# Designing a minibinder against a Brevibacterium cupin domain

The surface this binder covers, on a cupin domain from Brevibacterium, consists of exposed strands and the loops beside them. The binder, 93 residues long, meets it with one strand and parts of two helices. All structures and binding effects described here are computed, and none is measured.

Target sequence: MSTESTGAETSRAVGGFGGAGSGAGDTGAGSGAGDTGATGEVQLDNGIFRVTRWTIEPGGVIPMHRHEHEYVVVPMVTDTMHVRNSDGTELTAELQAGVSYTRPAGSEHEASNPDGEDAVIFVEVERL

Starting binder: QSISFRLTPEQMYLYFELERIFLEIRRALEEGDEELAEEYVDLFLELIRKAGDNRERAKLFALAILKRGEQYAEDEEIREFYELALEAVEEVQ

Every substitution is made in the binder, and each trial is built on and compared with the running best, initially the starting design.

## The binder's strand and first helix

Trial 1 is L7D. L7, on the binder's strand, packs against target L91 and shares backbone hydrogen bonds with target T92 and E94. With L7D introduced, predicted affinity falls sharply, and the change is dropped. The variant has no reliably modelled pose. A charged group probably cannot replace leucine against the nonpolar L91.

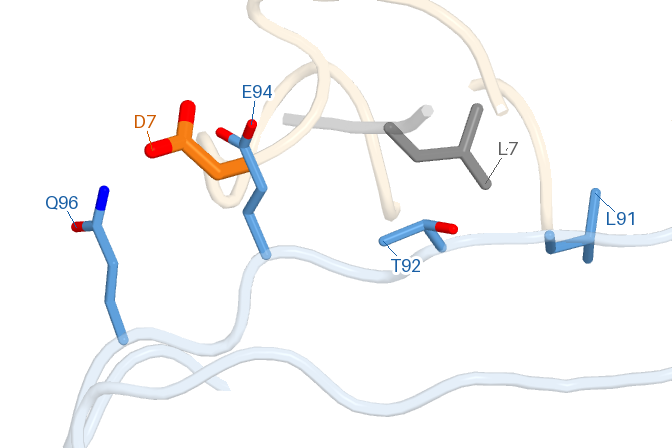
L7D laid onto the earlier pose near target L91, T92, E94 and Q96, with the old side chain gray, the new one orange and target residues blue. These views use one predicted model apiece and draw its polar contacts as dashes; the text counts only contacts that most of the models share.

Trial 2 is F16M, in the first helix, where the phenylalanine rests against target L91, Y101 and R103. F16M renders the binder far less potent in the prediction and is set aside. Methionine still reaches Y101 and R103 but loses L91, suggesting that a flexible hydrophobic chain fills this space less well than a broad ring.

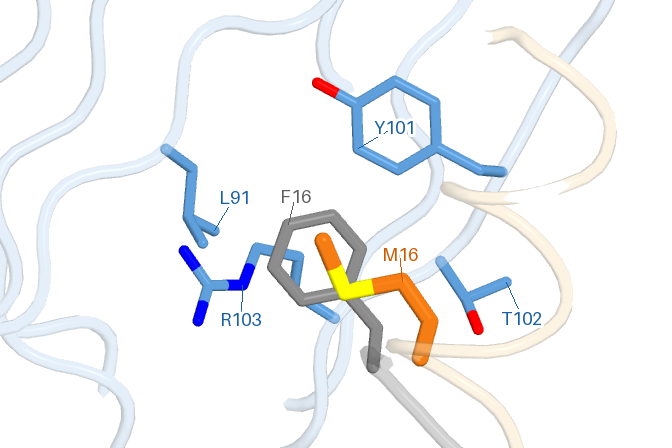
F16M beside target L91, Y101, T102 and R103.

Trial 3, L7R, puts a positive charge in place of the leucine that touches target L91. Here the binder ends up with much worse predicted binding, so leucine stays. No dependable pose emerges. Since both signs of charge fare badly, the position seems to need nonpolar packing.

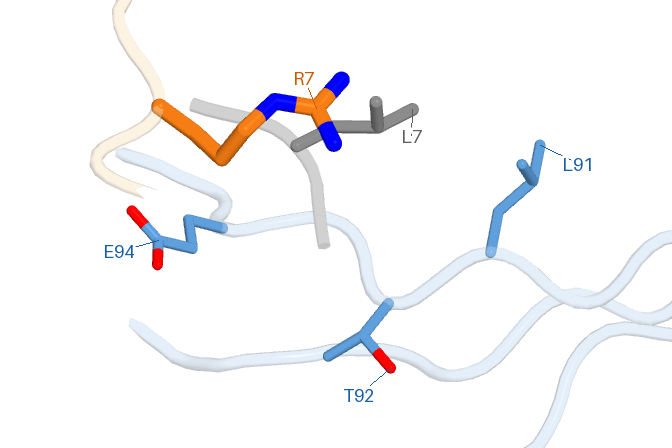
L7R laid onto the earlier pose near target L91, T92 and E94.

Trial 4, F16D, replaces the ring lying against target L91, Y101 and R103 with a short acid. The computed effect is strongly unfavorable, and F16 remains. The placement of the binder becomes uncertain. Aspartate could in principle pair with R103, but that apparently cannot repay the lost hydrophobic surface.

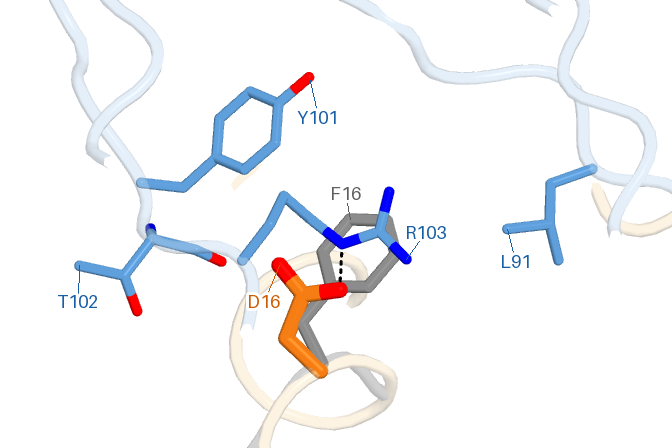
F16D beside target L91, Y101, T102 and R103.

## Helix contacts with the target's loops

Trial 5 is R68I, in the third helix. The arginine lies against target D87 and hydrogen-bonds to its backbone. With R68I introduced, predicted affinity rises, and this design becomes the running best. Isoleucine keeps the packing on D87 without the hydrogen bond. The contacts do not explain the gain, though a compact side chain may cost less to hold in place.

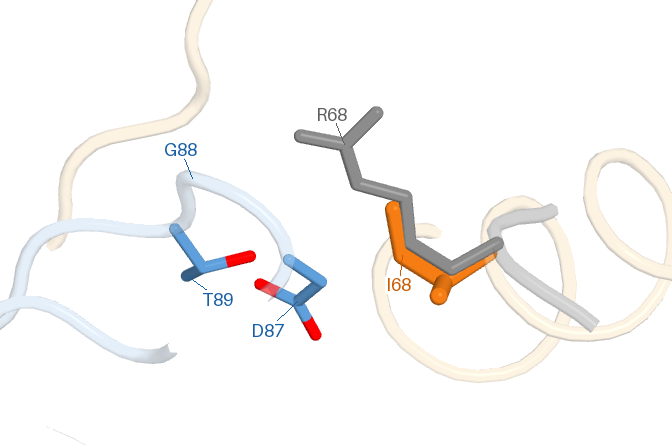
R68I beside target D87, G88 and T89.

Trial 6 is R20E, in the first helix. In the running best, R20 forms a salt bridge with target E70, hydrogen-bonds to T102 and packs on P104. The substitution renders the binder much less potent by computation and is discarded. Glutamate retains only the P104 contact; binder E19 also leaves P104, while binder P9 gains target Q96. Losing both polar links is the likely cause, perhaps compounded by repulsion from E70.

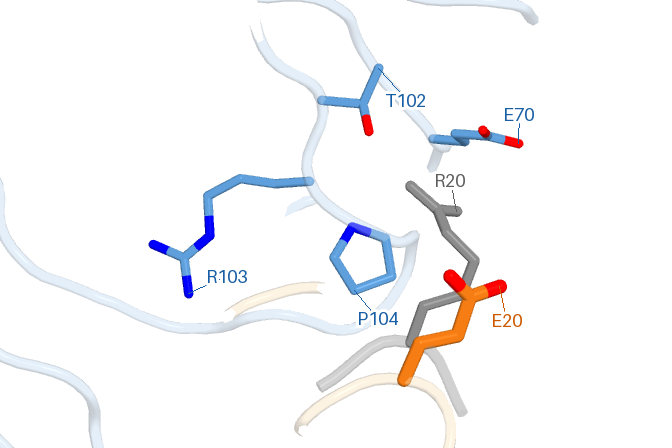
R20E beside target E70, T102, R103 and P104.

## Across the strand and helix contacts

Trial 7 combines I3L, R6Y and I68K. Binder I3 shares a backbone hydrogen bond with target E90, R6 packs on target T92 and E94 with a salt bridge to the latter, and I68 rests on target D87. As for this combination, predicted binding ends up worse, and none of it is kept. L3 preserves the backbone bond, Y6 packs without the salt bridge, and K68 only grazes target D87 and T89. Binder P9 picks up target E94, and binder E19 loses target P104. The missing salt bridge or the looser fit at 68 could be responsible, but the trial cannot separate them.

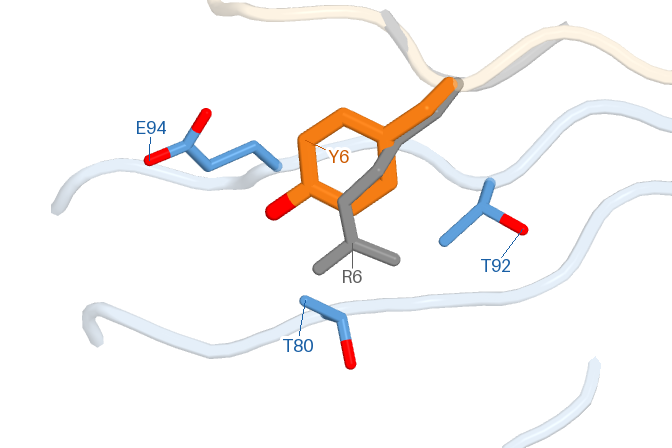
R6Y beside target T80, T92 and E94.

Trial 8, F16S, puts a small polar residue where the ring touches target L91, Y101 and R103. The predicted effect is highly unfavorable, and the running best stands. No trustworthy pose is found. Taken with methionine and aspartate, serine suggests that this position needs both bulk and hydrophobicity.

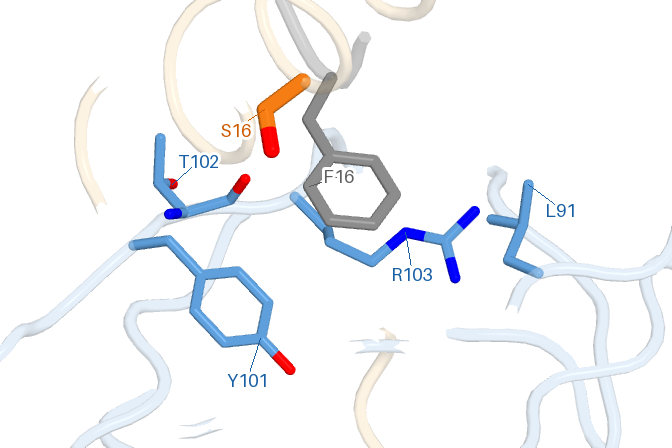
F16S laid onto the earlier pose near target L91, Y101, T102 and R103.

Trial 9, R20Q, substitutes a neutral amide for the arginine engaging target E70, T102 and P104. With it, modelled affinity drops steeply, so R20 is retained. The pose is again uncertain. Glutamine brings no negative charge, so repulsion alone cannot explain both results at this position; arginine's own charge and reach probably matter.

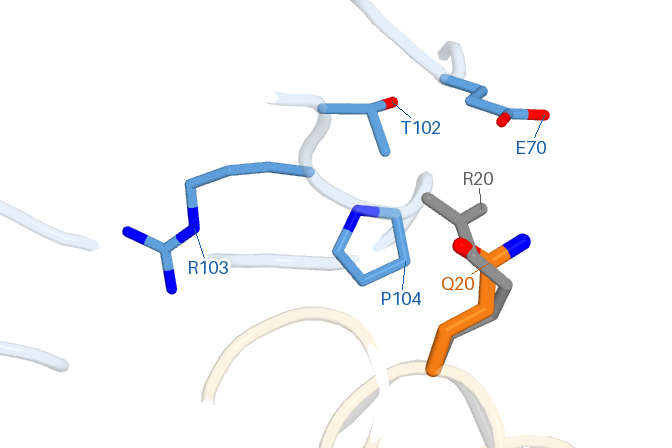
R20Q beside target E70, T102, R103 and P104.

## The third helix and the rim of the interface

Trial 10 is A64N, at a third-helix alanine with no steady target contact. A64N makes the binder more potent in the prediction and joins R68I in the running best. The asparagine hydrogen-bonds to target T89, which binder F5 now touches too. Binder E19 trades target P104 for a hydrogen bond to N85, close to the like-charged D87. The likely benefit is that asparagine's amide reaches a polar partner that alanine cannot use.

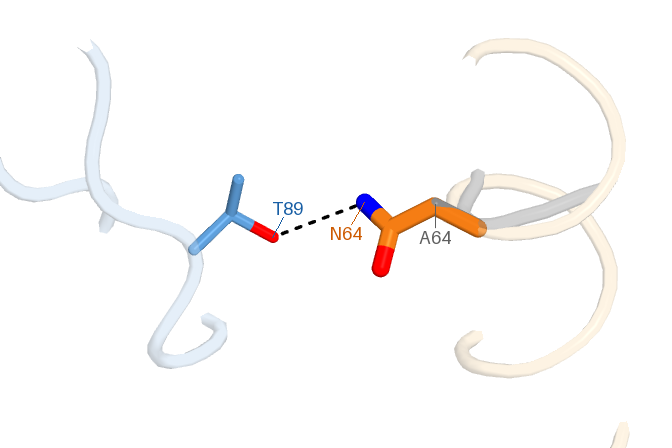
A64N beside target T89.

Trial 11 is Q71D, further along that helix, where glutamine has no lasting contact with the target. The binder is expected to bind about as well as before, and the change is not adopted. Aspartate finds no partner either, which probably explains the indifference.

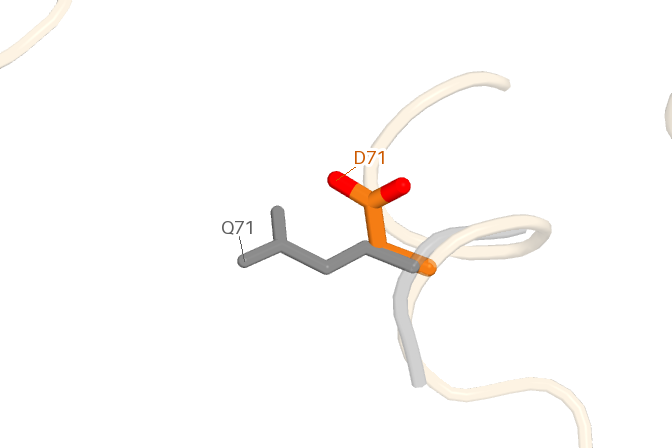
Q71D, with no target residue close enough to draw.

Trial 12 combines Y13Q and L23F in the first helix with I65M in the third. Of the old residues, only L23 steadily touches the target, at P104. The computed effect is favorable, and all three enter the running best. Q13 hydrogen-bonds to the backbone of target S100 and packs on Y101, while F23 spreads over target P104, G106 and S107. M65 makes no steady contact. Binder E19 returns to target P104, leaving N85 and D87. An amide suits exposed backbone, and a flat ring suits proline and glycine, but no single substitution can be credited.

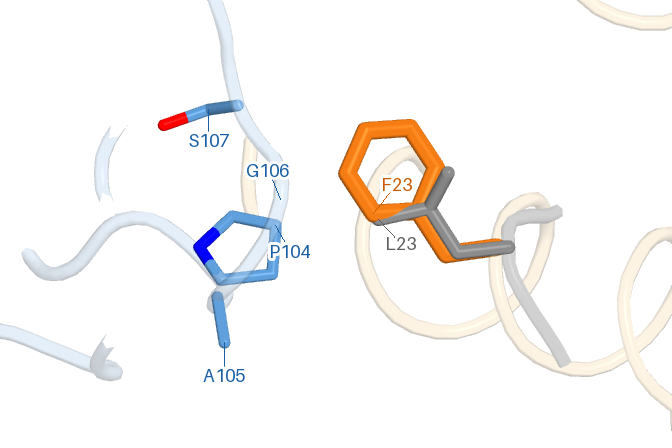
L23F beside target P104, A105, G106 and S107.

## The ends of the binder's strand and the outer helices

Trial 13 is T8N, in the loop after the binder's strand, where threonine just brushes target E94. With T8N introduced, predicted affinity holds about steady, and the running best is unchanged. Asparagine makes the same marginal contact, so little seems to depend on this side chain.

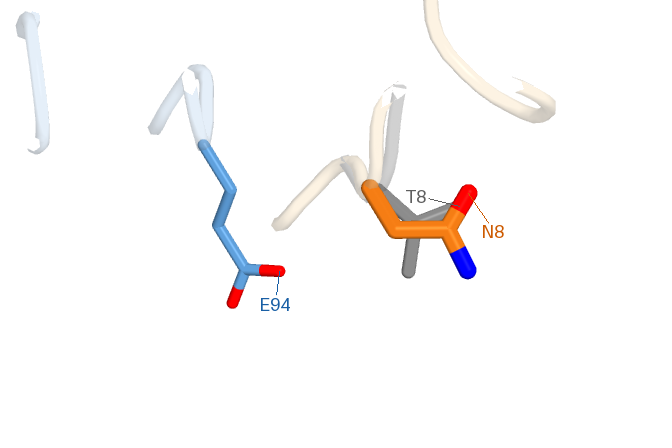
T8N beside target E94.

Trial 14 is I3V, at the residue sharing a backbone hydrogen bond with target E90. It leaves the binder's predicted potency about the same and is not carried forward. Valine keeps the bond, as expected of a main-chain contact made by another strand-favoring residue.

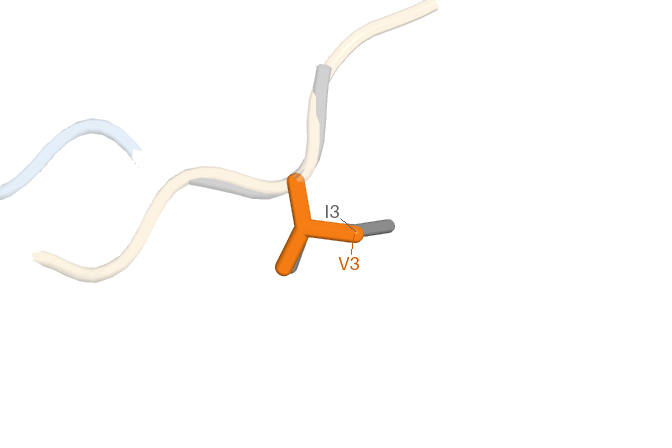
I3V, with no target residue close enough to draw.

Trial 15 joins I3V and T8N with R49E in the second helix. I3 bonds to the backbone of target E90, T8 grazes target E94, and R49 has no steady target contact. Modelled binding ends up much as before, and the set is left out. V3 and N8 keep those contacts and E49 gains none, so the charge reversal probably lies too far from the interface to matter.

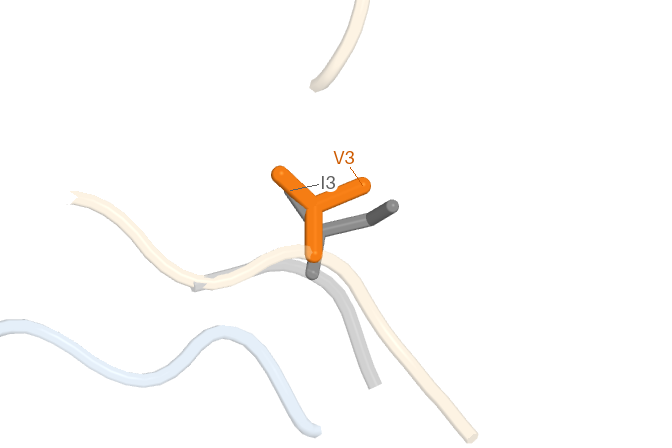
I3V as part of the combined trial, with no target residue close enough to draw.

Trial 16 is E80R, at a fourth-helix glutamate without a steady target partner. The predicted effect is roughly neutral, and E80 stays. Arginine makes no steady contact either, consistent with a position outside the interface.

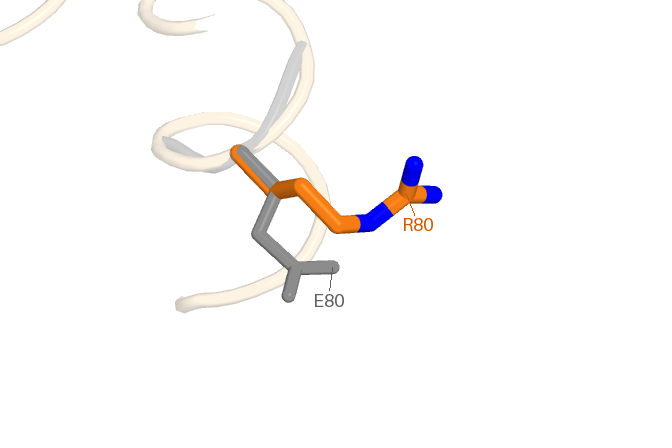
E80R, with the old binder laid onto the new pose and no target residue close enough to draw.

## What this target wants from a binder

The overall best is the design from trial 12, carrying Y13Q, L23F, A64N, I65M and R68I. It is predicted to bind far better than the starting design, with a confidently modelled interface.

Final binder: QSISFRLTPEQMQLYFELERIFFEIRRALEEGDEELAEEYVDLFLELIRKAGDNRERAKLFALNMLKIGEQYAEDEEIREFYELALEAVEEVQ

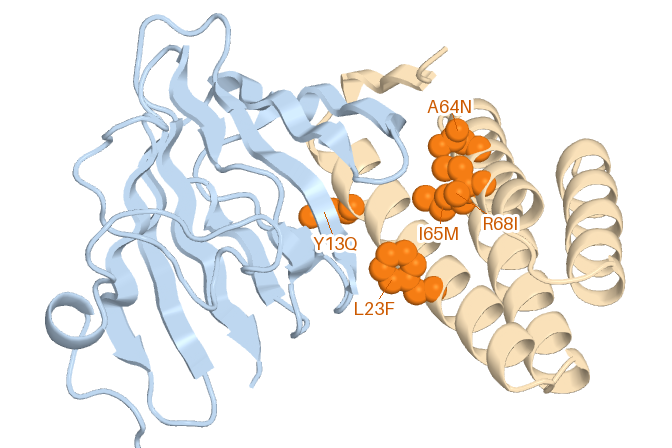
The whole final complex, with the target pale blue, the binder pale orange and side chains that differ from the start as orange spheres.

The predictions favor a binder strand whose positions 3, 5 and 7 pair with the backbone of target E90, T92 and E94. Beside it, binder F5, L7, M12, Y15 and F16 cover a largely nonpolar patch formed by target L91, A93, L95 and Y101. The clearest preferences are for nonpolar leucine at 7, an aromatic ring at 16, and arginine at 20 to meet target E70.

At the rim, the predictions favor asparagine at binder 64 for target T89, and isoleucine over arginine at 68 against target D87. Binder Q13 and F23 extend the contact, with support only as a group alongside M65. The best model also holds salt bridges from binder R6 to target E94 and from binder E19 to target R103, neither tested alone.

The changes predicted to be worth avoiding are a charge at binder 7, a smaller or polar side chain at 16, and loss of the positive charge at 20. The substitutions tried at binder 3, 8, 49, 71 and 80 offer no computed gain.